# Reading a binder's interface with WrbA

A phenylalanine ends the chain of the target, the flavoprotein WrbA, and lies in a site where nonpolar helix and loop residues sit beside charged ones. The structures and outcomes here reflect how a prediction model sees the interface; none comes from an experiment.

Target sequence: MKRLLIVYHSQSGHTAQLADAVKAGADTADGIEVRCLKAFDAGVDDLAQCNALLLGTPENFGYMSGALKDFFDRTYYPLEGQLTGLPFAIFISAGNDGTNAVREIRRIATGYGWREVSEPHIARGEIQPADLDACHAIGAAMAEGLAMGIF

Starting binder, 90 residues: SNKEEEIGKRVEKKLLKPLKEVSKELTEEQVKNLREIIKLIAKMKKPDKLKFKLAKLIVEAKKVKNEFENEEVLEKMEEFIEKIEEELKQ

Co-folded model of the target and the binder:
């Protein structure tokens, strides 16, 4: 059974709302195991066993959260060279920007050799219904594509 | 390249007739939702981005199909979904 992994950090609850929408979307696909973990609870085994990855973080001080960075710090060298081609996408909560968090995640993903299959979603300010709809759609499309074997 | 620039438009063209055929059974809002995704497909220049949008279209088509119980409509929706799946396997 193919596994979709969602790894996220949330402090104020904004990113958690996005992650819940992503998971709800992903859960609509048949034949996919969806795992949604906070970054501090996710590790090498979770990442090694997934077939697609969704990464969520607030943009804190122009960067990704420390918790998501810690996940990368703990997983990069143990898995270096082993995850080339892993399909991934990004969702961000931000005040008024979010683009630098995306850029820094992409730098790490390049080091892993991951493959970005969708444009990131950046929710700016308070979470709106459109942000939840966008994240739901990303989760659903990723899970459906994984189920169909197109990644 | 010209090939990359054309890939989304070629797929859009293959989906327009199937969409028109199934649209006869659908509400204006359902047709609008499907058409908007197909418009995004036409803009895709990279195979991975195109495949993701096709998966998104399948998800929406299944959502629309699930709103019907009429067997003939369900069959037409399945045919539409199968056409999208054919494009995914390119």
């Amino acid at each position: 059974m193919k596994r979709l992994l969602i790894v996220y950090h949330s402090q104020s609850g904004h990113t958690a709302q996005l992650a819940d929408a992503v998971k709800a979307g992903a859960d609509t696909a048949d034949g996919i195991e969806v795992r949604c973990l906070k970054a501090f609870d996710a590790g090498v085994d979770d990442l090694a066993q997934c077939n697609a990855l969704l990464l969520g973080t607030p943009e804190n001080f122009g960067y990704m959260s420390g918790a998501l960075k810690d996940f990368f710090d703990r997983t990069y060298y143990p898995l270096e060279g082993q995850l080339t081609g892993l399909p991934f996408a990004i969702f961000i909560s931000a005040g008024n920007d979010g683009t630098n968090a995306v850029r820094e995640i992409r730098r790490i993903a390049t080091g892993y050799g991951w493959r970005e299959v969708s444009e990131p979603h950046i929710a700016r300010g308070e979470i709106q219904p459109a942000d939840l709809d966008a994240c739901h759609a990303i989760g659903a499309a990723m899970a459906e594509g994984l189920a169909m074997g197109i990644f | 390249s010209n090939k990359e620039e054309e890939i989304g438009k070629r797929v859009e063209k293959k989906l327009l007739k199937p969409l028109k055929e199934v649209s006869k059974e659908l509400t204006e809002e359902q047709v609008k939702n499907l058409r908007e995704i197909i418009k995004l497909i036409a803009k895709m220049k990279k195979p991975d981005k195109l495949k993701f949008k096709l998966a998104k279209l399948i998800v929406e088509a299944k959502k629309v199909k699930n709103e019907f119980e009429n067997e003939e409509v369900l069959e037409k929706m399945e045919e539409f979904i199968e056409k999208i799946e054919e494009e995914l396997k390119q």

The binder meets this site with helices 3 and 4. Each variant is built on the best design so far, called the reference. Swaps always refer to the binder.

## 1. A55F

Does A55F raise, lower or preserve predicted binding? It lowers it. The binder's A55, in helix 3, rests against the target's A141. With phenylalanine there, the model finds no reliable placement for the binder, suggesting too little room for a ring.

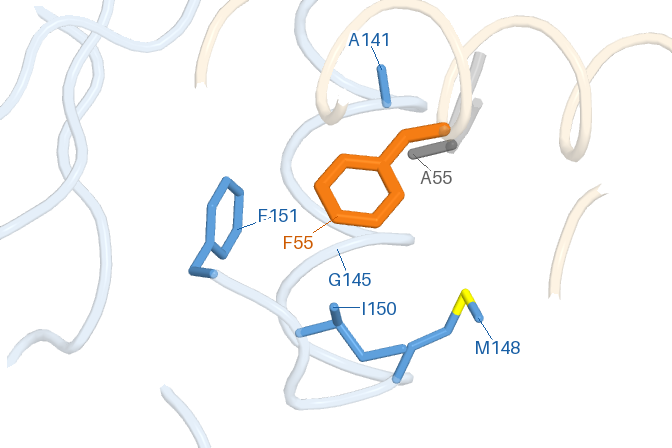
A55F near target A141, G145, M148, I150 and F151, with the old side chain gray, the new one orange and target residues blue. These views use one predicted model apiece and draw its polar contacts as dashes; the text follows the consensus of the predictions, so the two can differ.

## 2. D48R

Following D48R, how does the binder compare with the reference? It is predicted to bind worse. D48, in helix 3, forms a salt bridge with the target's R115. Arginine would put two positive charges together, which may explain why the pose becomes uncertain.

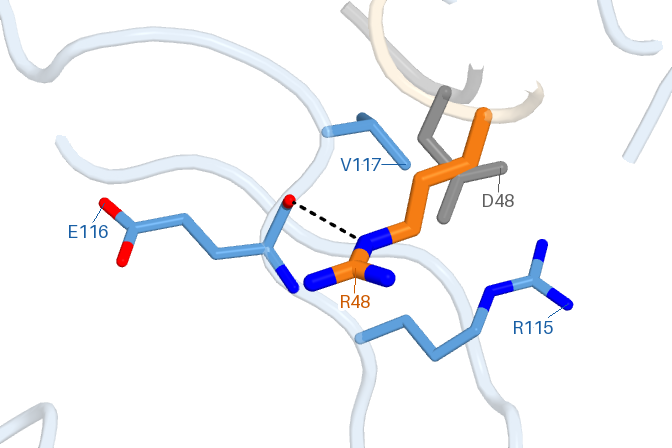
D48R beside target R115, E116 and V117.

## 3. F52H

Is F52H expected to make a stronger or weaker binder? Weaker. F52, in helix 3, nestles among target V117, S118, I138, A141, M142 and F151. Smaller, more polar histidine probably suits this largely nonpolar pocket poorly, and no dependable pose emerges.

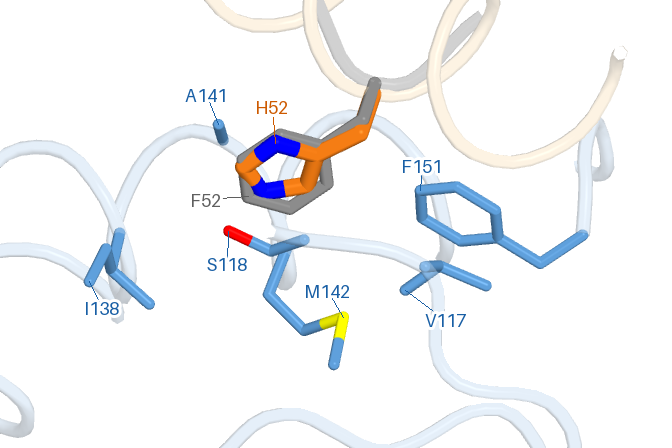
F52H among target V117, S118, I138, A141, M142 and F151.

## 4. K51I

After K51I, how well is this binder expected to bind? Probably less well than before. K51, in helix 3, leans on the target's I150. Isoleucine might seem a natural partner, yet the binder's placement becomes doubtful. The contacts do not explain why.

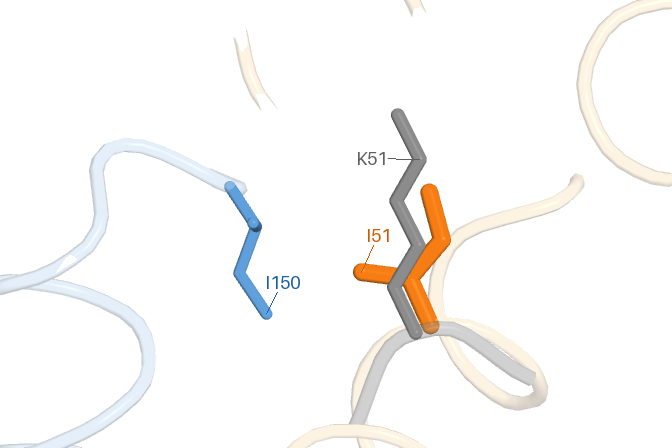
K51I next to target I150.

## 5. K62Y + E85A

What is the likely effect of K62Y + E85A? A large loss in predicted binding. K62, in helix 3, pairs with the target's E144, while E85, in helix 4, touches its M148. The variant has no trustworthy pose. Tyrosine cannot supply the salt bridge and alanine has little reach, so either could contribute.

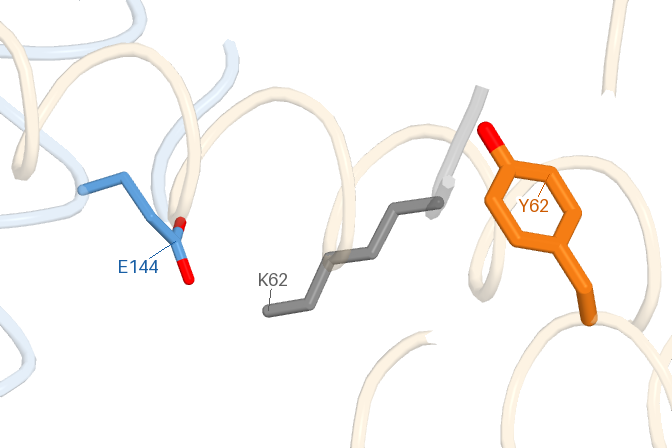
K62Y near target E144, with the variant laid onto the earlier design's pose.

## 6. D48N + K62E

Does D48N + K62E make the binder stickier? No, it is predicted to be less sticky. Asparagine removes the charge facing target R115, and glutamate sets a like charge against target E144. Giving up both salt bridges plausibly unsettles the pose, though the swaps cannot be judged separately.

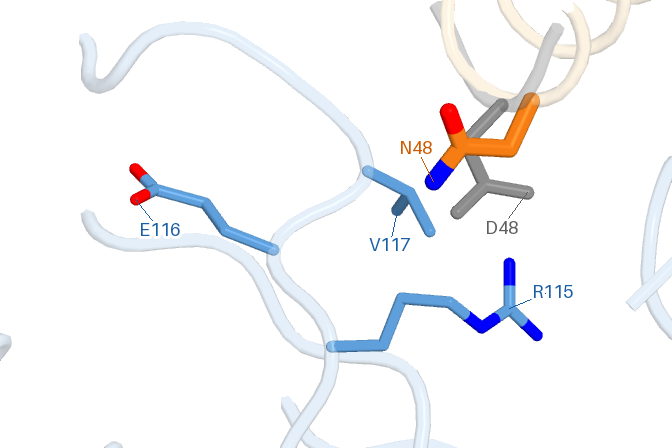
D48N beside target R115, E116 and V117.

## 7. A55H

Does A55H raise, lower or preserve computed binding? It lowers it sharply. Alanine's contact with target A141 gives way to an unresolved interface. Both rings tried here fare badly, which points to crowding, and burying a polar ring may add to the cost.

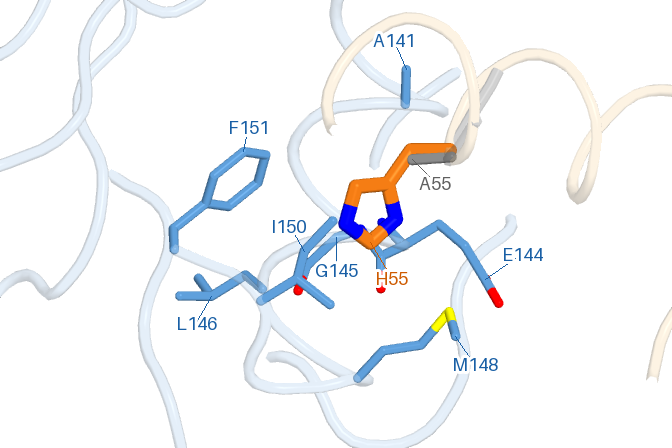
A55H near target A141, E144, G145, M148, I150 and F151, with the variant laid onto the earlier design's pose.

## 8. V11I + K53M

With V11I + K53M, how does the binder compare with the reference? It is predicted to bind better, and both swaps are carried forward. Neither position 11 in helix 1 nor position 53 in helix 3 keeps a steady hold on the target, before or after. The binder's own packing might improve, but the contacts offer no explanation.

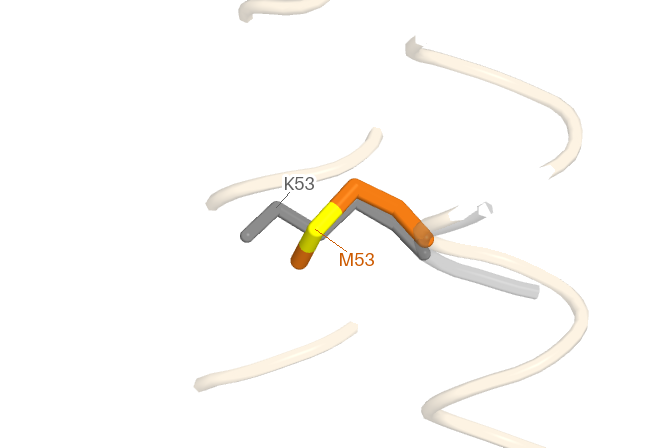
K53M, with no target residue close enough to be drawn.

## 9. F52M

Is the F52M variant stronger or weaker than the reference? Weaker, by prediction. Methionine keeps target V117, S118, A141 and M142 but loses I138 and F151, while the binder's K51 gains contact with target I150. A flexible chain seems to fill the pocket less completely than a flat ring.

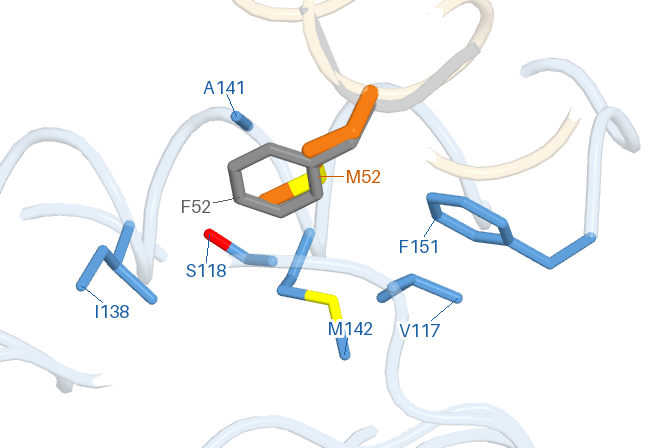
F52M among target V117, S118, I138, A141, M142 and F151.

## 10. K51H

After K51H, how well does the modelled binder bind? Probably less well than before. In this reference the lysine only grazes target I150, as does the histidine. Elsewhere, the binder's D48 loses target V117 and its F52 loses target I138, so the swap may shift how helix 3 sits.

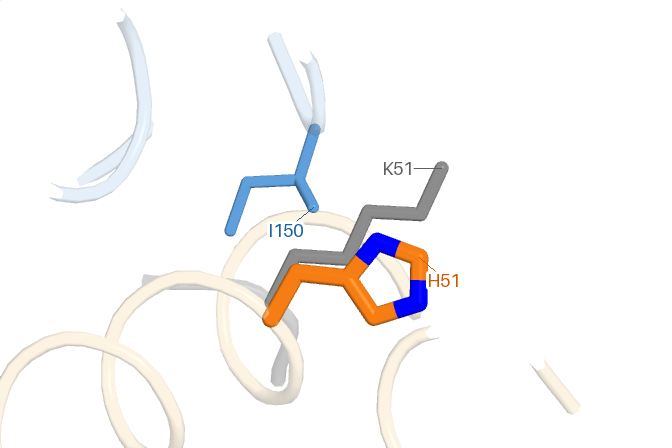
K51H next to target I150.

## 11. K56R

What is K56R likely to do? It brings a predicted gain in binding and joins the reference. Lysine at this helix 3 position touches target A141, and arginine reaches A137 as well. Its longer side chain and flat tip may cover these small alanines better while keeping the positive charge.

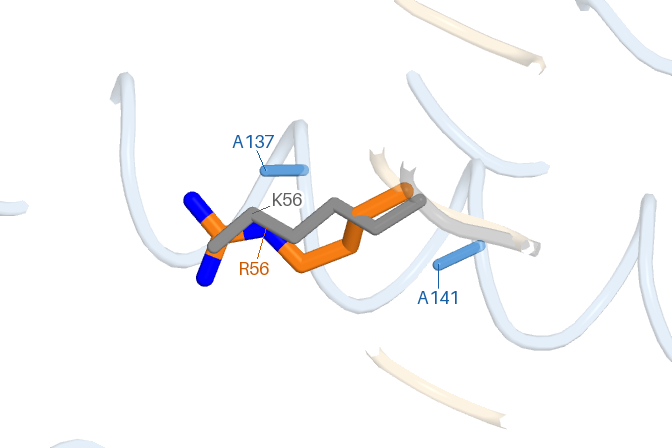
K56R against target A137 and A141.

## 12. E85N + L88D

Does E85N + L88D make the binder stickier? No, far less sticky in the prediction. In helix 4, E85 now just brushes target M148, whereas L88 lies against M148 and I150. The variant cannot be placed with confidence. A charged aspartate on that greasy patch is the likelier cause, but neither swap is tested alone.

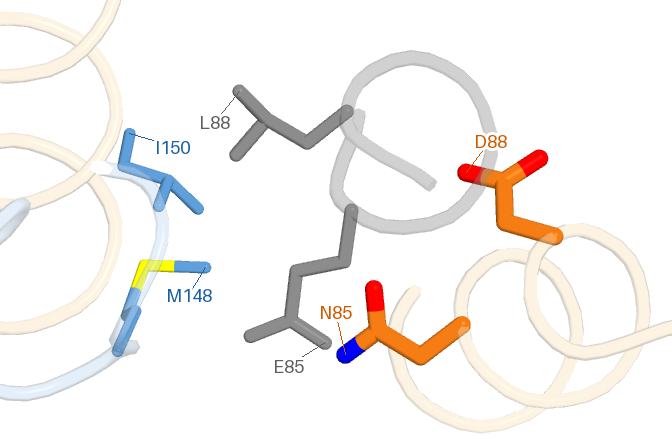
E85N + L88D near target M148 and I150, with the variant laid onto the earlier design's pose.

## 13. I11V + R56K

Does I11V + R56K raise, lower or preserve expected binding? It lowers it. Position 11 still makes no lasting target contact, while lysine 56 keeps target A141 and gives up A137. This fits the earlier gain from arginine, although valine may share responsibility.

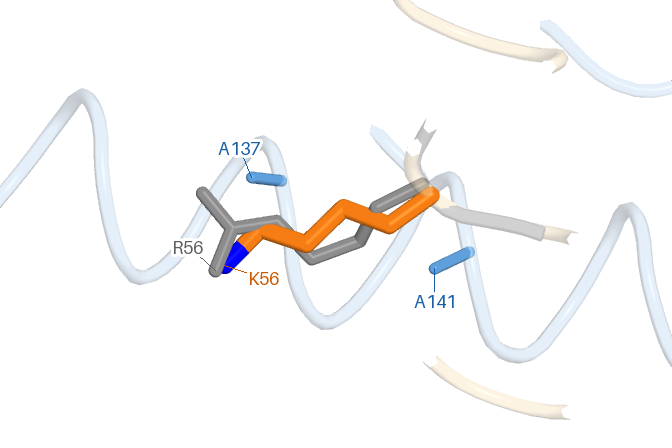
R56K against target A137 and A141.

## 14. K49Y

Following K49Y, how does the binder measure up to the reference? It is predicted to bind better and becomes the new reference. K49, in helix 3, forms a salt bridge with target E119. Tyrosine instead lies along the target loop, touching E116, V117, S118 and E119. That broad contact apparently outweighs an exposed charge pair.

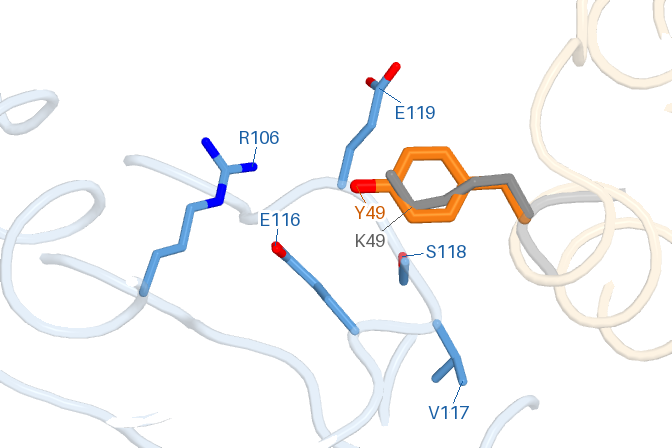
K49Y near target R106, E116, V117, S118 and E119.

## 15. L50I + F68S

Does L50I + F68S give a stronger or weaker binder? A stronger one, as computed, and both swaps stay. Position 50 in helix 3 and position 68 in a loop have no consistent target contact in either form. The benefit may be indirect, and it cannot be assigned to one swap.

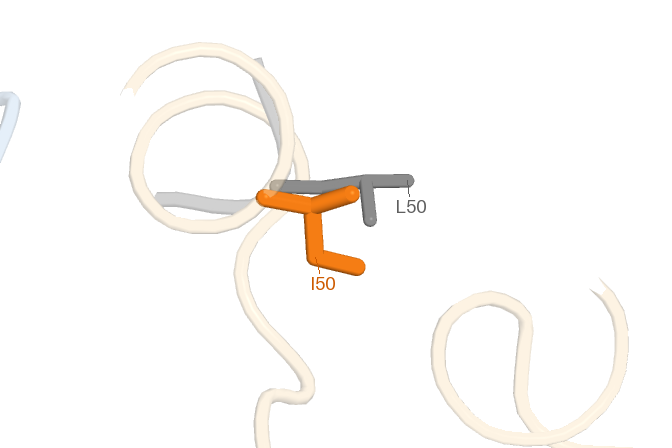
L50I, with no target residue near enough to be shown.

## 16. F52L + R56W

After F52L + R56W, how well is the binder predicted to bind? Probably much less well than before. Leucine keeps target S118, A141, M142 and F151 but loses V117 and I138. Tryptophan touches A137 and A141, as arginine does. An underfilled pocket would echo F52M, though tryptophan's bulk or lack of charge could also matter.

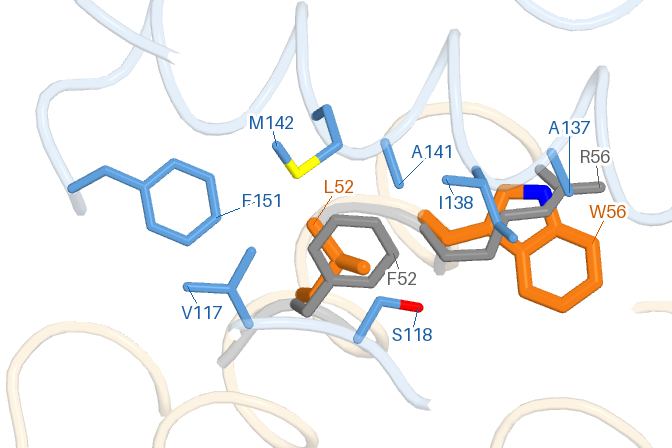
F52L + R56W among target V117, S118, A137, I138, A141, M142 and F151.

## 17. E85K

What is the likely effect of E85K? No real change in predicted binding, so the reference keeps E85. Lysine rests on target M148, which glutamate only skims. With an uncharged partner, the sign of the charge seems to matter little.

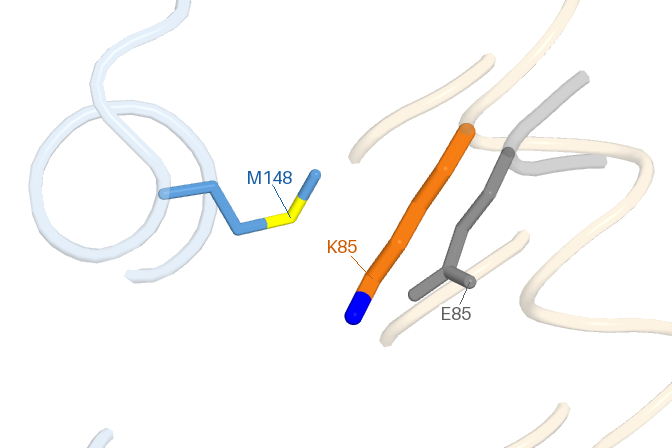
E85K beside target M148.

## The overall best design

The best design comes from variant 15 and carries V11I + K49Y + L50I + K53M + K56R + F68S. It is predicted to bind far better than the starting binder, with a confidently modelled interface.

Final sequence: SNKEEEIGKRIEKKLLKPLKEVSKELTEEQVKNLREIIKLIAKMKKPDYIKFMLARLIVEAKKVKNESENEEVLEKMEEFIEKIEEELKQ

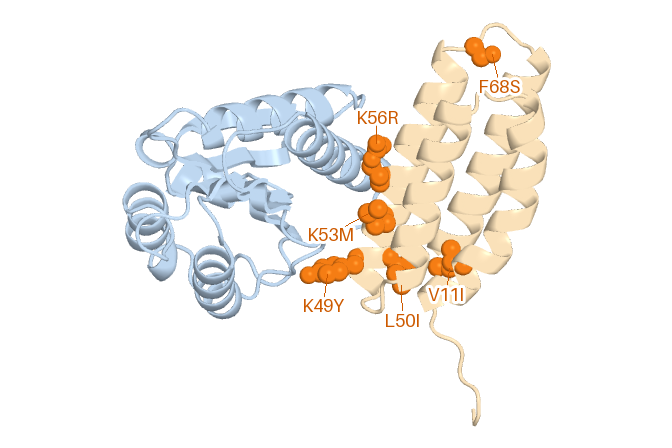
The final complex, with the target pale blue, the binder pale orange and side chains that differ from the start as orange spheres.

## What this target wants from a binder

The predictions favor an interface carried by helix 3, with phenylalanine at binder position 52 filling the pocket around target V117, I138, M142 and F151. Beside it, they favor tyrosine at 49 along the target's E116 to E119 loop and arginine at 56 over its A137 and A141.

The best design also keeps a salt bridge at each end, binder D48 with target R115 and binder K62 with target E144. Nonpolar side chains complete the interface: I58 on target E144 and M148, V59 on A140 and E144, and L88 on I150. The evidence for K62 and L88 comes only from paired swaps, and I58 and V59 are never varied.

The predictions argue against rings in place of alanine 55, histidine or methionine at 52, and isoleucine or histidine in place of lysine 51. They also disfavor like charges facing target R115 and, less certainly, a negative charge facing its E144 or its M148 and I150 patch from position 88.